# A minibinder against the helix and strand surface of an ABM domain

A methionine on a target helix lay between the binder's two helices, in contact with both. The target was an ABM domain-containing protein from Stappiaceae, and the binder was a 63-residue minibinder.

Target sequence: MTEPCLELVVFKVKDADKARLARRAAQDTVSTYDGFLSWTAYEACEDKGLFADVVLWRDLNAAKAAADKVMKDPGFKAIMAEIDGLVTMSHYQADRTVTADAVAA

Starting binder sequence: MSKRRQSPSAYRMFRSLFRSIKKAAEKGEFDEETEDVIFNFGVLLRNFIKAGAVEQAREVLEE

The predicted pose of the binder on its target:
């Protein structure tokens, strides 16, 4: 079985309010793509306008196909317009997950 | 001082957009899909330069 591929995009935006709205449209668009599993949208806790997208795809090939498709999709234009610094866009396979089970009652 | 490069995934996307623009230019055709590709290429080019990935930008533009 193929393990999901993680896509990590870390970027700065021009206007956080506009970017949040544009991001919702991008999520709605991309959620319809073949191989899409999930998109969690993060904002940096201590750096305004620094965003991170964690997107899971069925596999790397699905992620690559989606990357090509999304750049031709009008639903992605608004978020692209707000990008003002690309820190990374990278793909990863999970290696090992360790979870904490130390929740105080 | 270290030279900066964007990730292989970012570079591949950037180059793919440039190749699409070249194809459109060779055909002499322009549509809304091509307009979006041109716009997105401009965004990536600006962000590669701002990140200091100038050699990668040159590699793509000279392809």
């Amino acid at each position: 079985m193929t393990e999901p591929c993680l896509e990590l995009v870390v970027f700065k935006v021009k206007d956080a309010d506009k970017a949040r709205l544009a991001r919702r449209a991008a999520q709605d668009t991309v959620s319809t793509y073949d191989g899409f599993l999930s998109w969690t949208a993060y904002e940096a806790c201590e750096d305004k306008g620094l965003f991170a997208d964690v997107v899971l795809w069925r596999d790397l090939n699905a992620a690559k196909a989606a990357a090509d498709k999304v750049m031709k999709d009008p639903g992605f234009k608004a978020i692209m317009a707000e990008i003002d610094g690309l820190v990374t866009m990278s793909h990863y396979q999970a290696d090992r997950t360790v979870t904490a089970d130390a929740v105080a009652a | 001082m270290s030279k900066r490069r964007q990730s292989p995934s970012a570079y591949r996307m950037f180059r793919s957009l440039f190749r699409s623009i070249k194809k459109a230019a060779e055909k002499g055709e322009f549509d809304e899909e091509t307009e979006d590709v041109i716009f997105n290429f401009g965004v990536l080019l600006r962000n590669f330069i701002k990140a200091g990935a100038v050699e990668q930008a040159r590699e793509v533009l000279e392809e």

Around that methionine, Met71, the target presented hydrophobic Met80 and Met89, several lysines, and a loop running from Ile83 into a strand. All structures and outcomes were computed predictions, untested by experiment. Each trial edited the best design so far, called the incumbent, and edits were carried forward only where stated.

## Contacts along the target's helices and loop

In the first trial, changing binder leucine 17 to methionine and phenylalanine 39 to leucine was predicted to weaken binding. Leu17 had rested on target Met71, and Phe39 on target Lys77 and Ala81. The variant could not be placed reliably, and neither edit could be blamed alone.

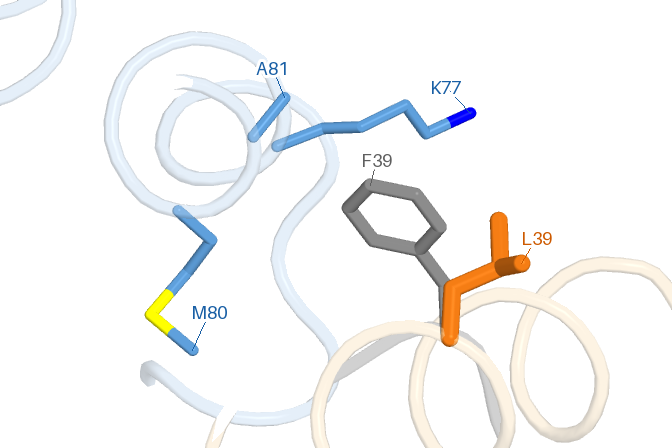
Binder phenylalanine 39 (gray) to leucine (orange), with target Lys77, Met80 and Ala81 in blue. Here and below, any dashes link polar atoms that lie close in one sampled model; the discussion ignores those that don't recur across predictions.

Binder arginine 12 to aspartate was modelled as a probably neutral edit. Arg12 had lain against target Lys64 despite their shared positive charge, whereas Asp12 made no lasting contact. Relief of repulsion may have offset the lost packing.

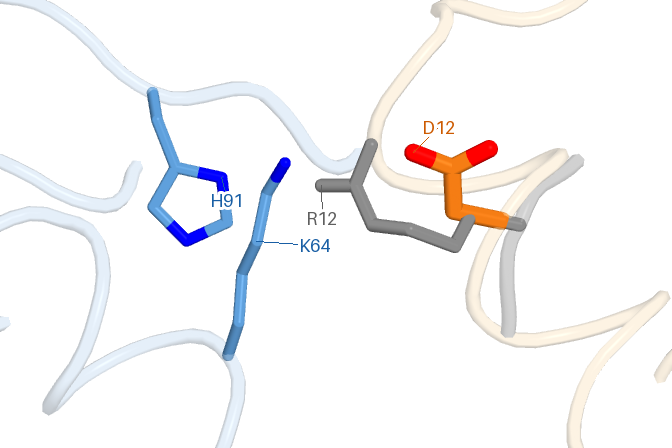
Binder arginine 12 to aspartate, with target Lys64 and His91.

With leucine 17 changed to phenylalanine, the binder was expected to bind about as tightly. The ring lay on target Met71 as leucine had, and binder Asn47 gained contact with target Leu86. The extra bulk apparently added little.

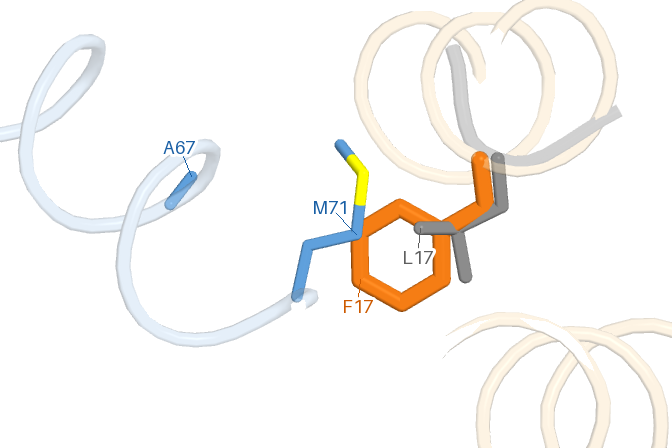
Binder leucine 17 to phenylalanine, with target Ala67 and Met71.

For binder valine 37 to methionine, predicted binding improved greatly, and the edit was kept. Val37, on the second helix, had only grazed target Met71 and Lys72. The longer, flexible methionine packed against Lys72, plausibly using the lysine's hydrocarbon stem.

Elsewhere, binder Leu44 reached target Met71, and binder Arg12 hydrogen-bonded to the backbone of target Lys64. Binder Arg12 and Arg46 no longer sat near the like charges of target Lys64 and Lys14, although binder Glu33 lost its salt bridge to Lys72. The gain may therefore have reflected a wider settling of the interface.

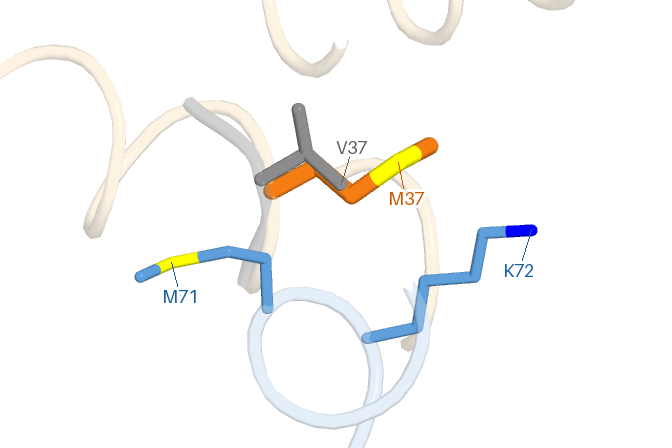
Binder valine 37 to methionine, with target Met71 and Lys72.

Against the incumbent, the variant with serine 16 to asparagine and asparagine 47 to glutamine won on predicted affinity, and both edits were kept. Binder Asn16 retained serine's hydrogen bond to target Asp68 and added packing. Binder Gln47 kept the bond to the target's Gly85 backbone, added one to the Leu86 backbone, and packed against Ile83 and Leu86 instead of Gly85. Greater reach at either position could have helped.

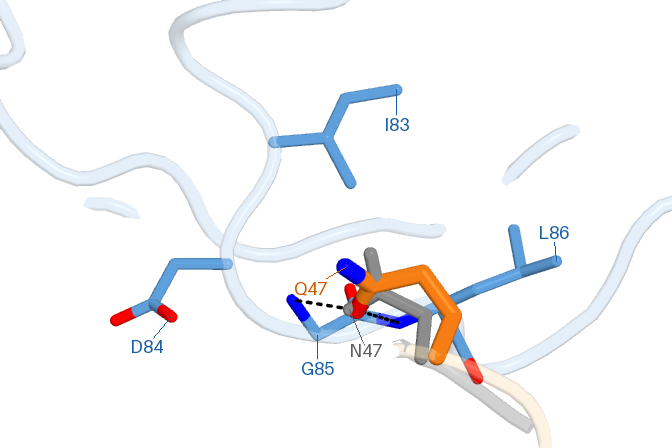
Binder asparagine 47 to glutamine, with target Ile83, Asp84, Gly85 and Leu86.

## The methionine patch and the strand beside it

Changing binder asparagine 40 to histidine was predicted to weaken binding. Both residues hydrogen-bonded to the backbone of target Met71 and lay against Met71 and Met80, so the contacts did not explain the loss. The ring may have fitted less comfortably than the small amide.

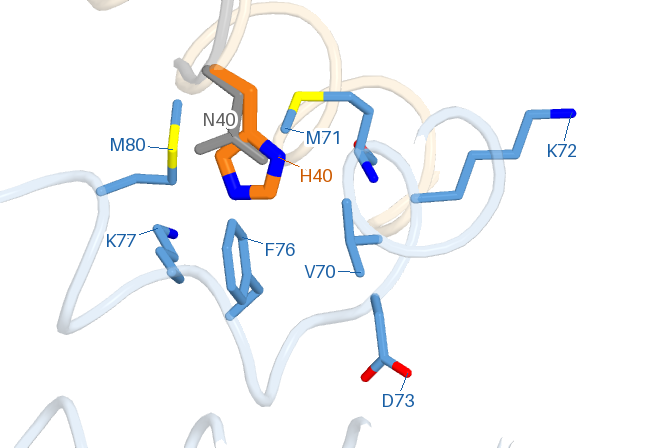
Binder asparagine 40 to histidine, with nearby target residues including Met71, Lys77 and Met80.

Binder glutamine 6 to methionine with phenylalanine 18 to histidine was modelled as probably neutral. In the binder's opening loop, Met6 traded a hydrogen bond to the backbone of target Leu86 for packing against that residue, perhaps an even exchange. Position 18 had no consistent target contact before or after.

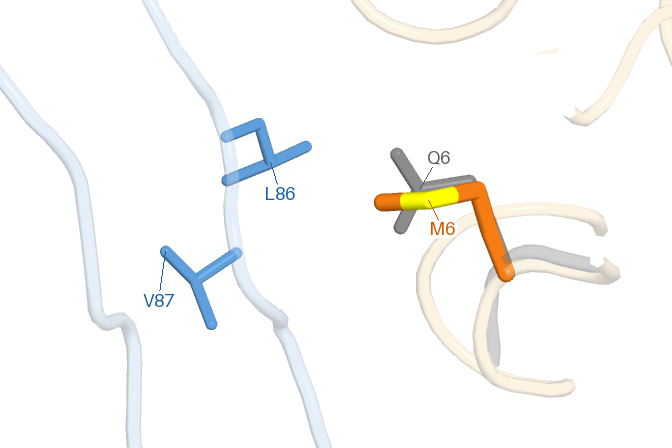
Binder glutamine 6 to methionine, with target Leu86 and Val87.

With leucine 17 changed to valine, the binder was expected to hold the target about as tightly. The shorter side chain still reached target Met71. Together with the phenylalanine result, this suggested that the position accepted hydrophobic residues of different sizes.

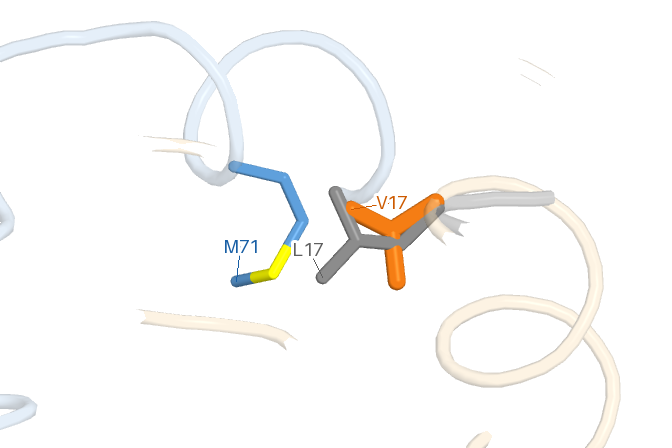
Binder leucine 17 to valine, with target Met71.

For binder asparagine 40 to isoleucine, predicted binding suffered. Ile40 still touched target Met71 and Met80, and binder Asp36 gained packing against target Lys77, but the hydrogen bond to the Met71 backbone disappeared. Since histidine had kept that bond and also lost ground, the position seemed to need both a donor and a compact shape.

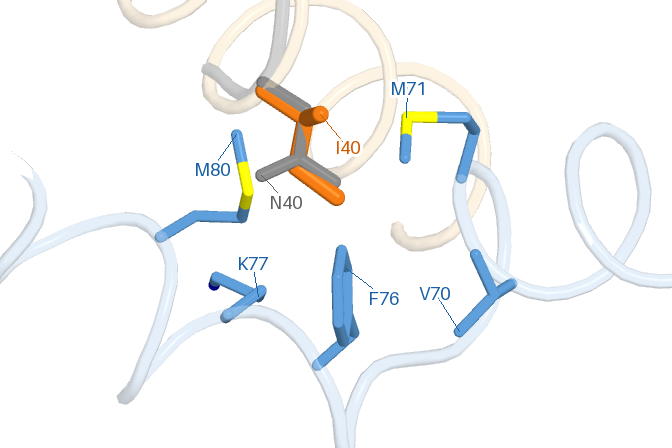
Binder asparagine 40 to isoleucine, with target Val70, Met71, Phe76, Lys77 and Met80.

Against the incumbent, the variant with leucine 17 to arginine and phenylalanine 39 to leucine lost heavily on predicted affinity. The original residues had covered target Met71, Lys77 and Ala81, and the variant had no dependable bound arrangement. A charge beside Met71 could have been costly, as could removing the aromatic ring, an edit shared with the first trial. Neither was tested alone.

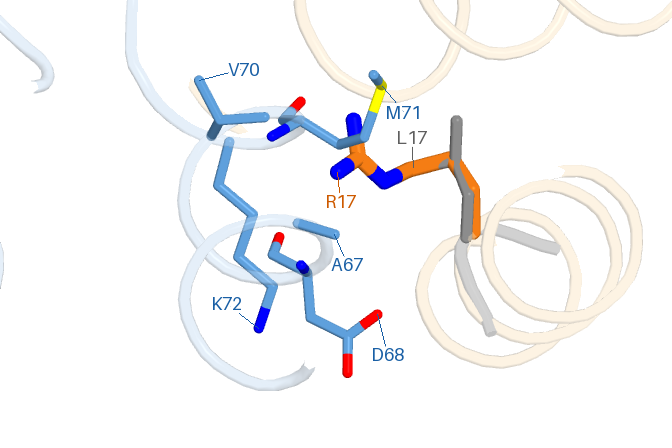
Binder leucine 17 to arginine, overlaid on the earlier design's pose, with target Ala67, Asp68, Val70, Met71 and Lys72.

Changing binder methionine 13 to phenylalanine was predicted to weaken binding. The ring kept methionine's contacts with target Ala67, Met71 and Met89 and added Val70. However, binder Ser9 lost its packing against Met89, and binder Asn16 lost both its bond and its packing with target Asp68. The rigid ring may have displaced its neighbours on the first helix.

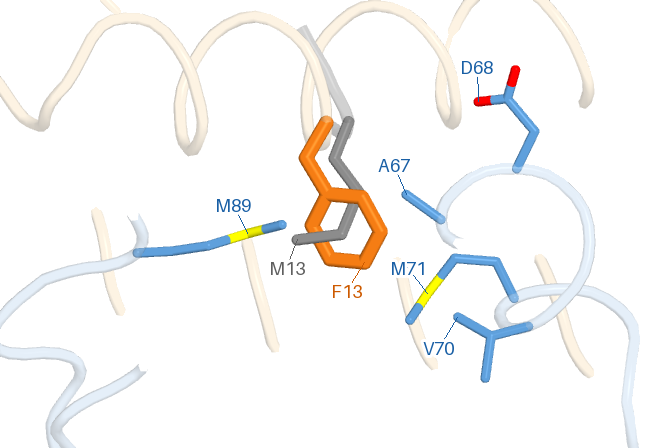
Binder methionine 13 to phenylalanine, with target Ala67, Asp68, Val70, Met71 and Met89.

Binder methionine 13 to tyrosine with methionine 37 to asparagine gave, by prediction, a far worse binder. No reliable complex emerged, so the new contacts were unknown. Tyrosine may have crowded the patch around target Met71, while short, polar asparagine may have forfeited the packing against target Lys72. Their effects could not be separated.

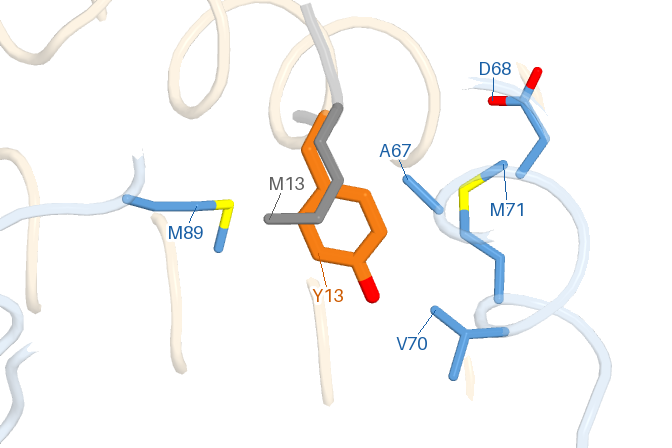
Binder methionine 13 to tyrosine, with target Ala67, Asp68, Val70, Met71 and Met89.

With glutamine 6 changed to methionine and alanine 10 to valine, the binder was expected to bind about as tightly. Val10 settled against target Leu86 and Met89, which alanine had only skimmed. Met6 gave up the bond to the Leu86 backbone and scarcely reached that residue. The gain and loss may have cancelled.

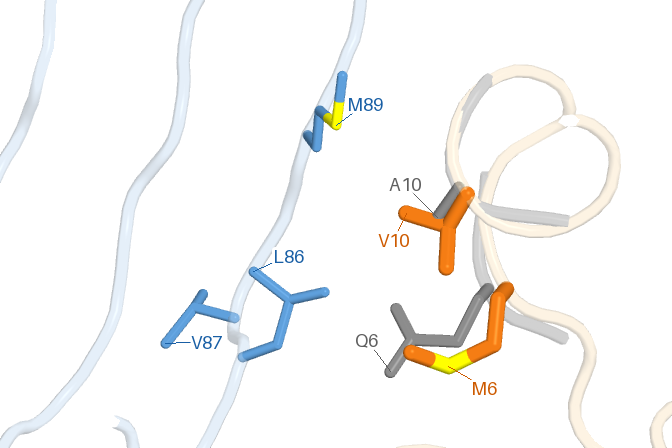
Binder alanine 10 to valine and glutamine 6 to methionine, with target Leu86, Val87 and Met89.

## The polar rim and adjoining packing

For binder aspartate 36 to threonine, predicted binding improved, and the edit was kept. Asp36 had formed a salt bridge with target Lys77. Thr36 instead packed against target Lys72 and Lys77, and binder Glu32 came to rest on target Pro74. Exposed salt bridges often contribute little because water competes for the charges, so closer packing was plausibly worth more.

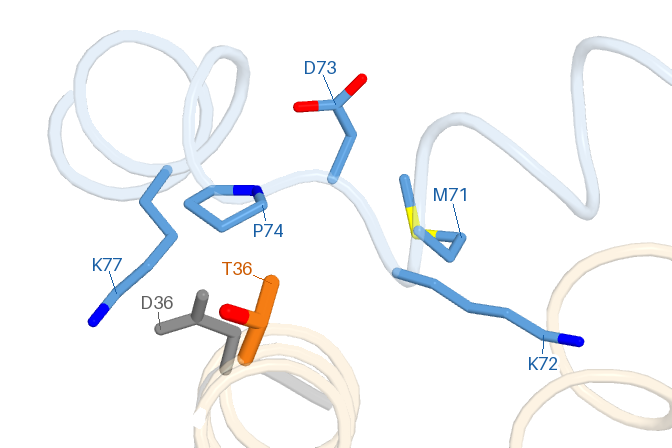
Binder aspartate 36 to threonine, with target Met71, Lys72, Asp73, Pro74 and Lys77.

Against the incumbent, the glutamine 47 to histidine variant lost on predicted affinity. Binder His47 lay along the target loop from Ile83 to Leu86 but lacked glutamine's bonds to the Gly85 and Leu86 backbone. Binder Gln6 and Lys50 also lost their backbone bonds to this loop. Broader packing apparently could not replace that network.

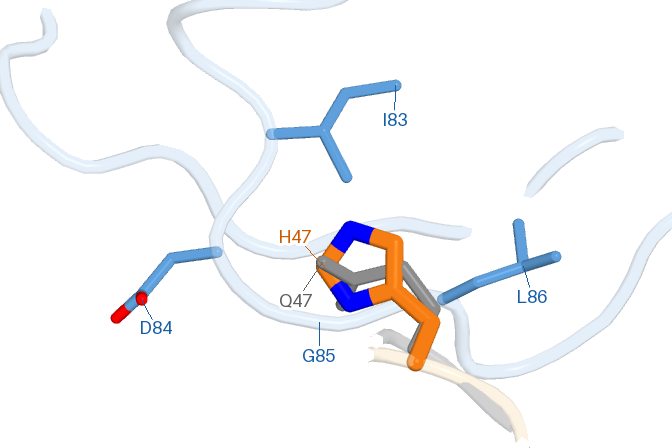
Binder glutamine 47 to histidine, with target Ile83, Asp84, Gly85 and Leu86.

Changing binder glutamate 32 to aspartate and leucine 44 to phenylalanine was predicted to weaken binding. The shorter Asp32 lost contact with target Pro74, while Phe44 touched target Met71 as well as leucine's partner, Met80. Lost reach at the rim, crowding at the centre, or both could have been responsible.

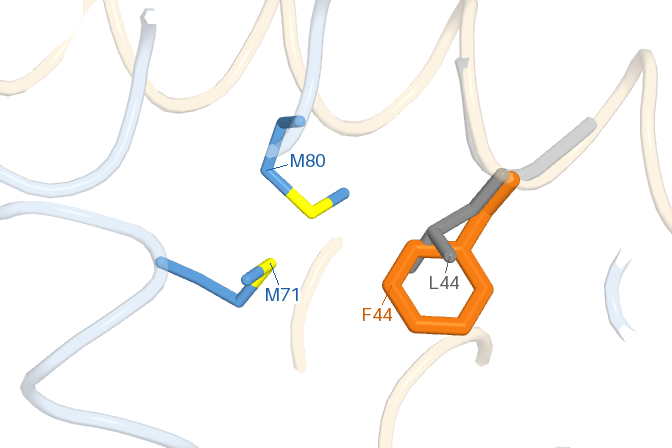
Binder leucine 44 to phenylalanine, with target Met71 and Met80.

Binder serine 9 to threonine was modelled as probably giving a worse binder. Thr9 kept the packing against target Met89 and the hydrogen bond to target His91, and also pressed against His91. These contacts left the loss unexplained, although threonine's branched side chain may have suited this spot less well.

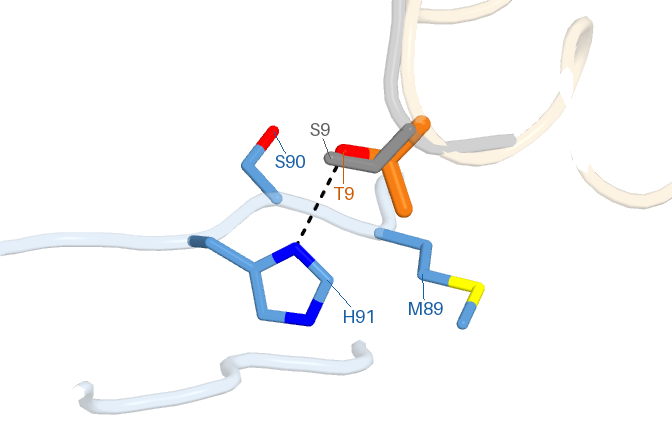
Binder serine 9 to threonine, with target Met89, Ser90 and His91.

With glutamate 32 changed to leucine and methionine 37 to tryptophan, the binder was expected to bind less tightly. Leu32 left target Pro74, while Trp37 stayed on target Lys72. Binder Ser20 gained a hydrogen bond to Lys72 and binder Leu44 touched target Met71, but binder Glu33 came away from Lys72 and Thr36 from both Lys72 and Lys77. The bulky indole may have disturbed this rim, though the trial did not isolate it.

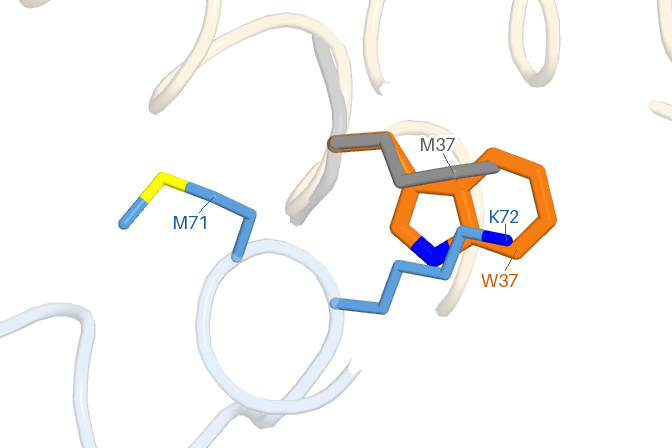
Binder methionine 37 to tryptophan, with target Met71 and Lys72.

For binder lysine 50 to leucine, predicted binding was essentially unaffected. Lys50 had made a salt bridge with target Asp84 and a hydrogen bond to its backbone, whereas Leu50 only brushed it. Those polar contacts apparently contributed little net stability.

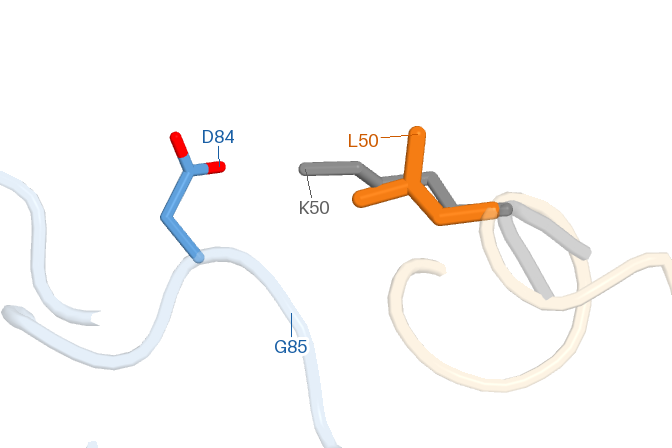
Binder lysine 50 to leucine, with target Asp84 and Gly85.

## The whole interface

The best design combined valine 37 to methionine, serine 16 to asparagine, asparagine 47 to glutamine and aspartate 36 to threonine. It was predicted to bind far better than the start, with a confidently modelled interface.

Final binder sequence: MSKRRQSPSAYRMFRNLFRSIKKAAEKGEFDEETETMIFNFGVLLRQFIKAGAVEQAREVLEE

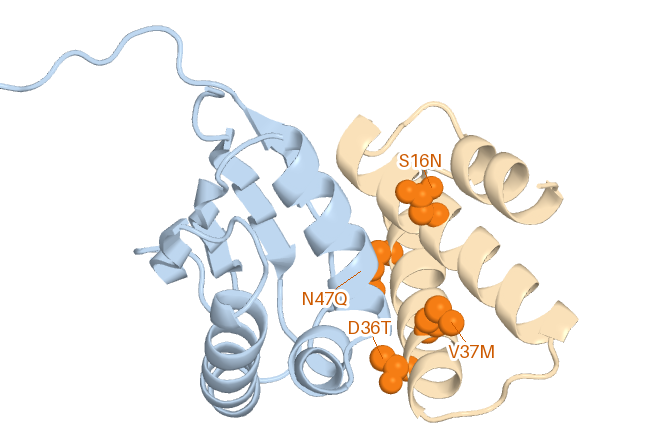
The final complex, with the target pale blue, the binder pale orange and side chains that differ from the start as orange spheres.

The predictions favored a binder that covered the target's methionines with Met13, Val43, Leu44 and a hydrophobic residue at position 17, where leucine, valine and phenylalanine all served. At target Lys72 and Lys77 they favored packing by binder Met37, the largest single gain, and Thr36, alongside the retained Phe39.

They also favored precisely fitted polar groups on the binder: Asn40 for the target's Met71 backbone, Gln47 for its Gly85 and Leu86 backbone, and Ser9 for its His91. Binder Asn16 met target Asp68, but its own contribution was never isolated. Binder positions 6, 10, 12, 18 and 50 tolerated the edits tried.

The predictions disfavored aromatic residues at binder position 13, histidine at 40 or 47, isoleucine at 40 and threonine at 9. Paired edits also cast doubt on arginine at 17, leucine at 39, phenylalanine at 44 and replacements of Glu32 or Met37. Overall, they favored side chains that reached the target while preserving backbone hydrogen bonds and their neighbours' packing.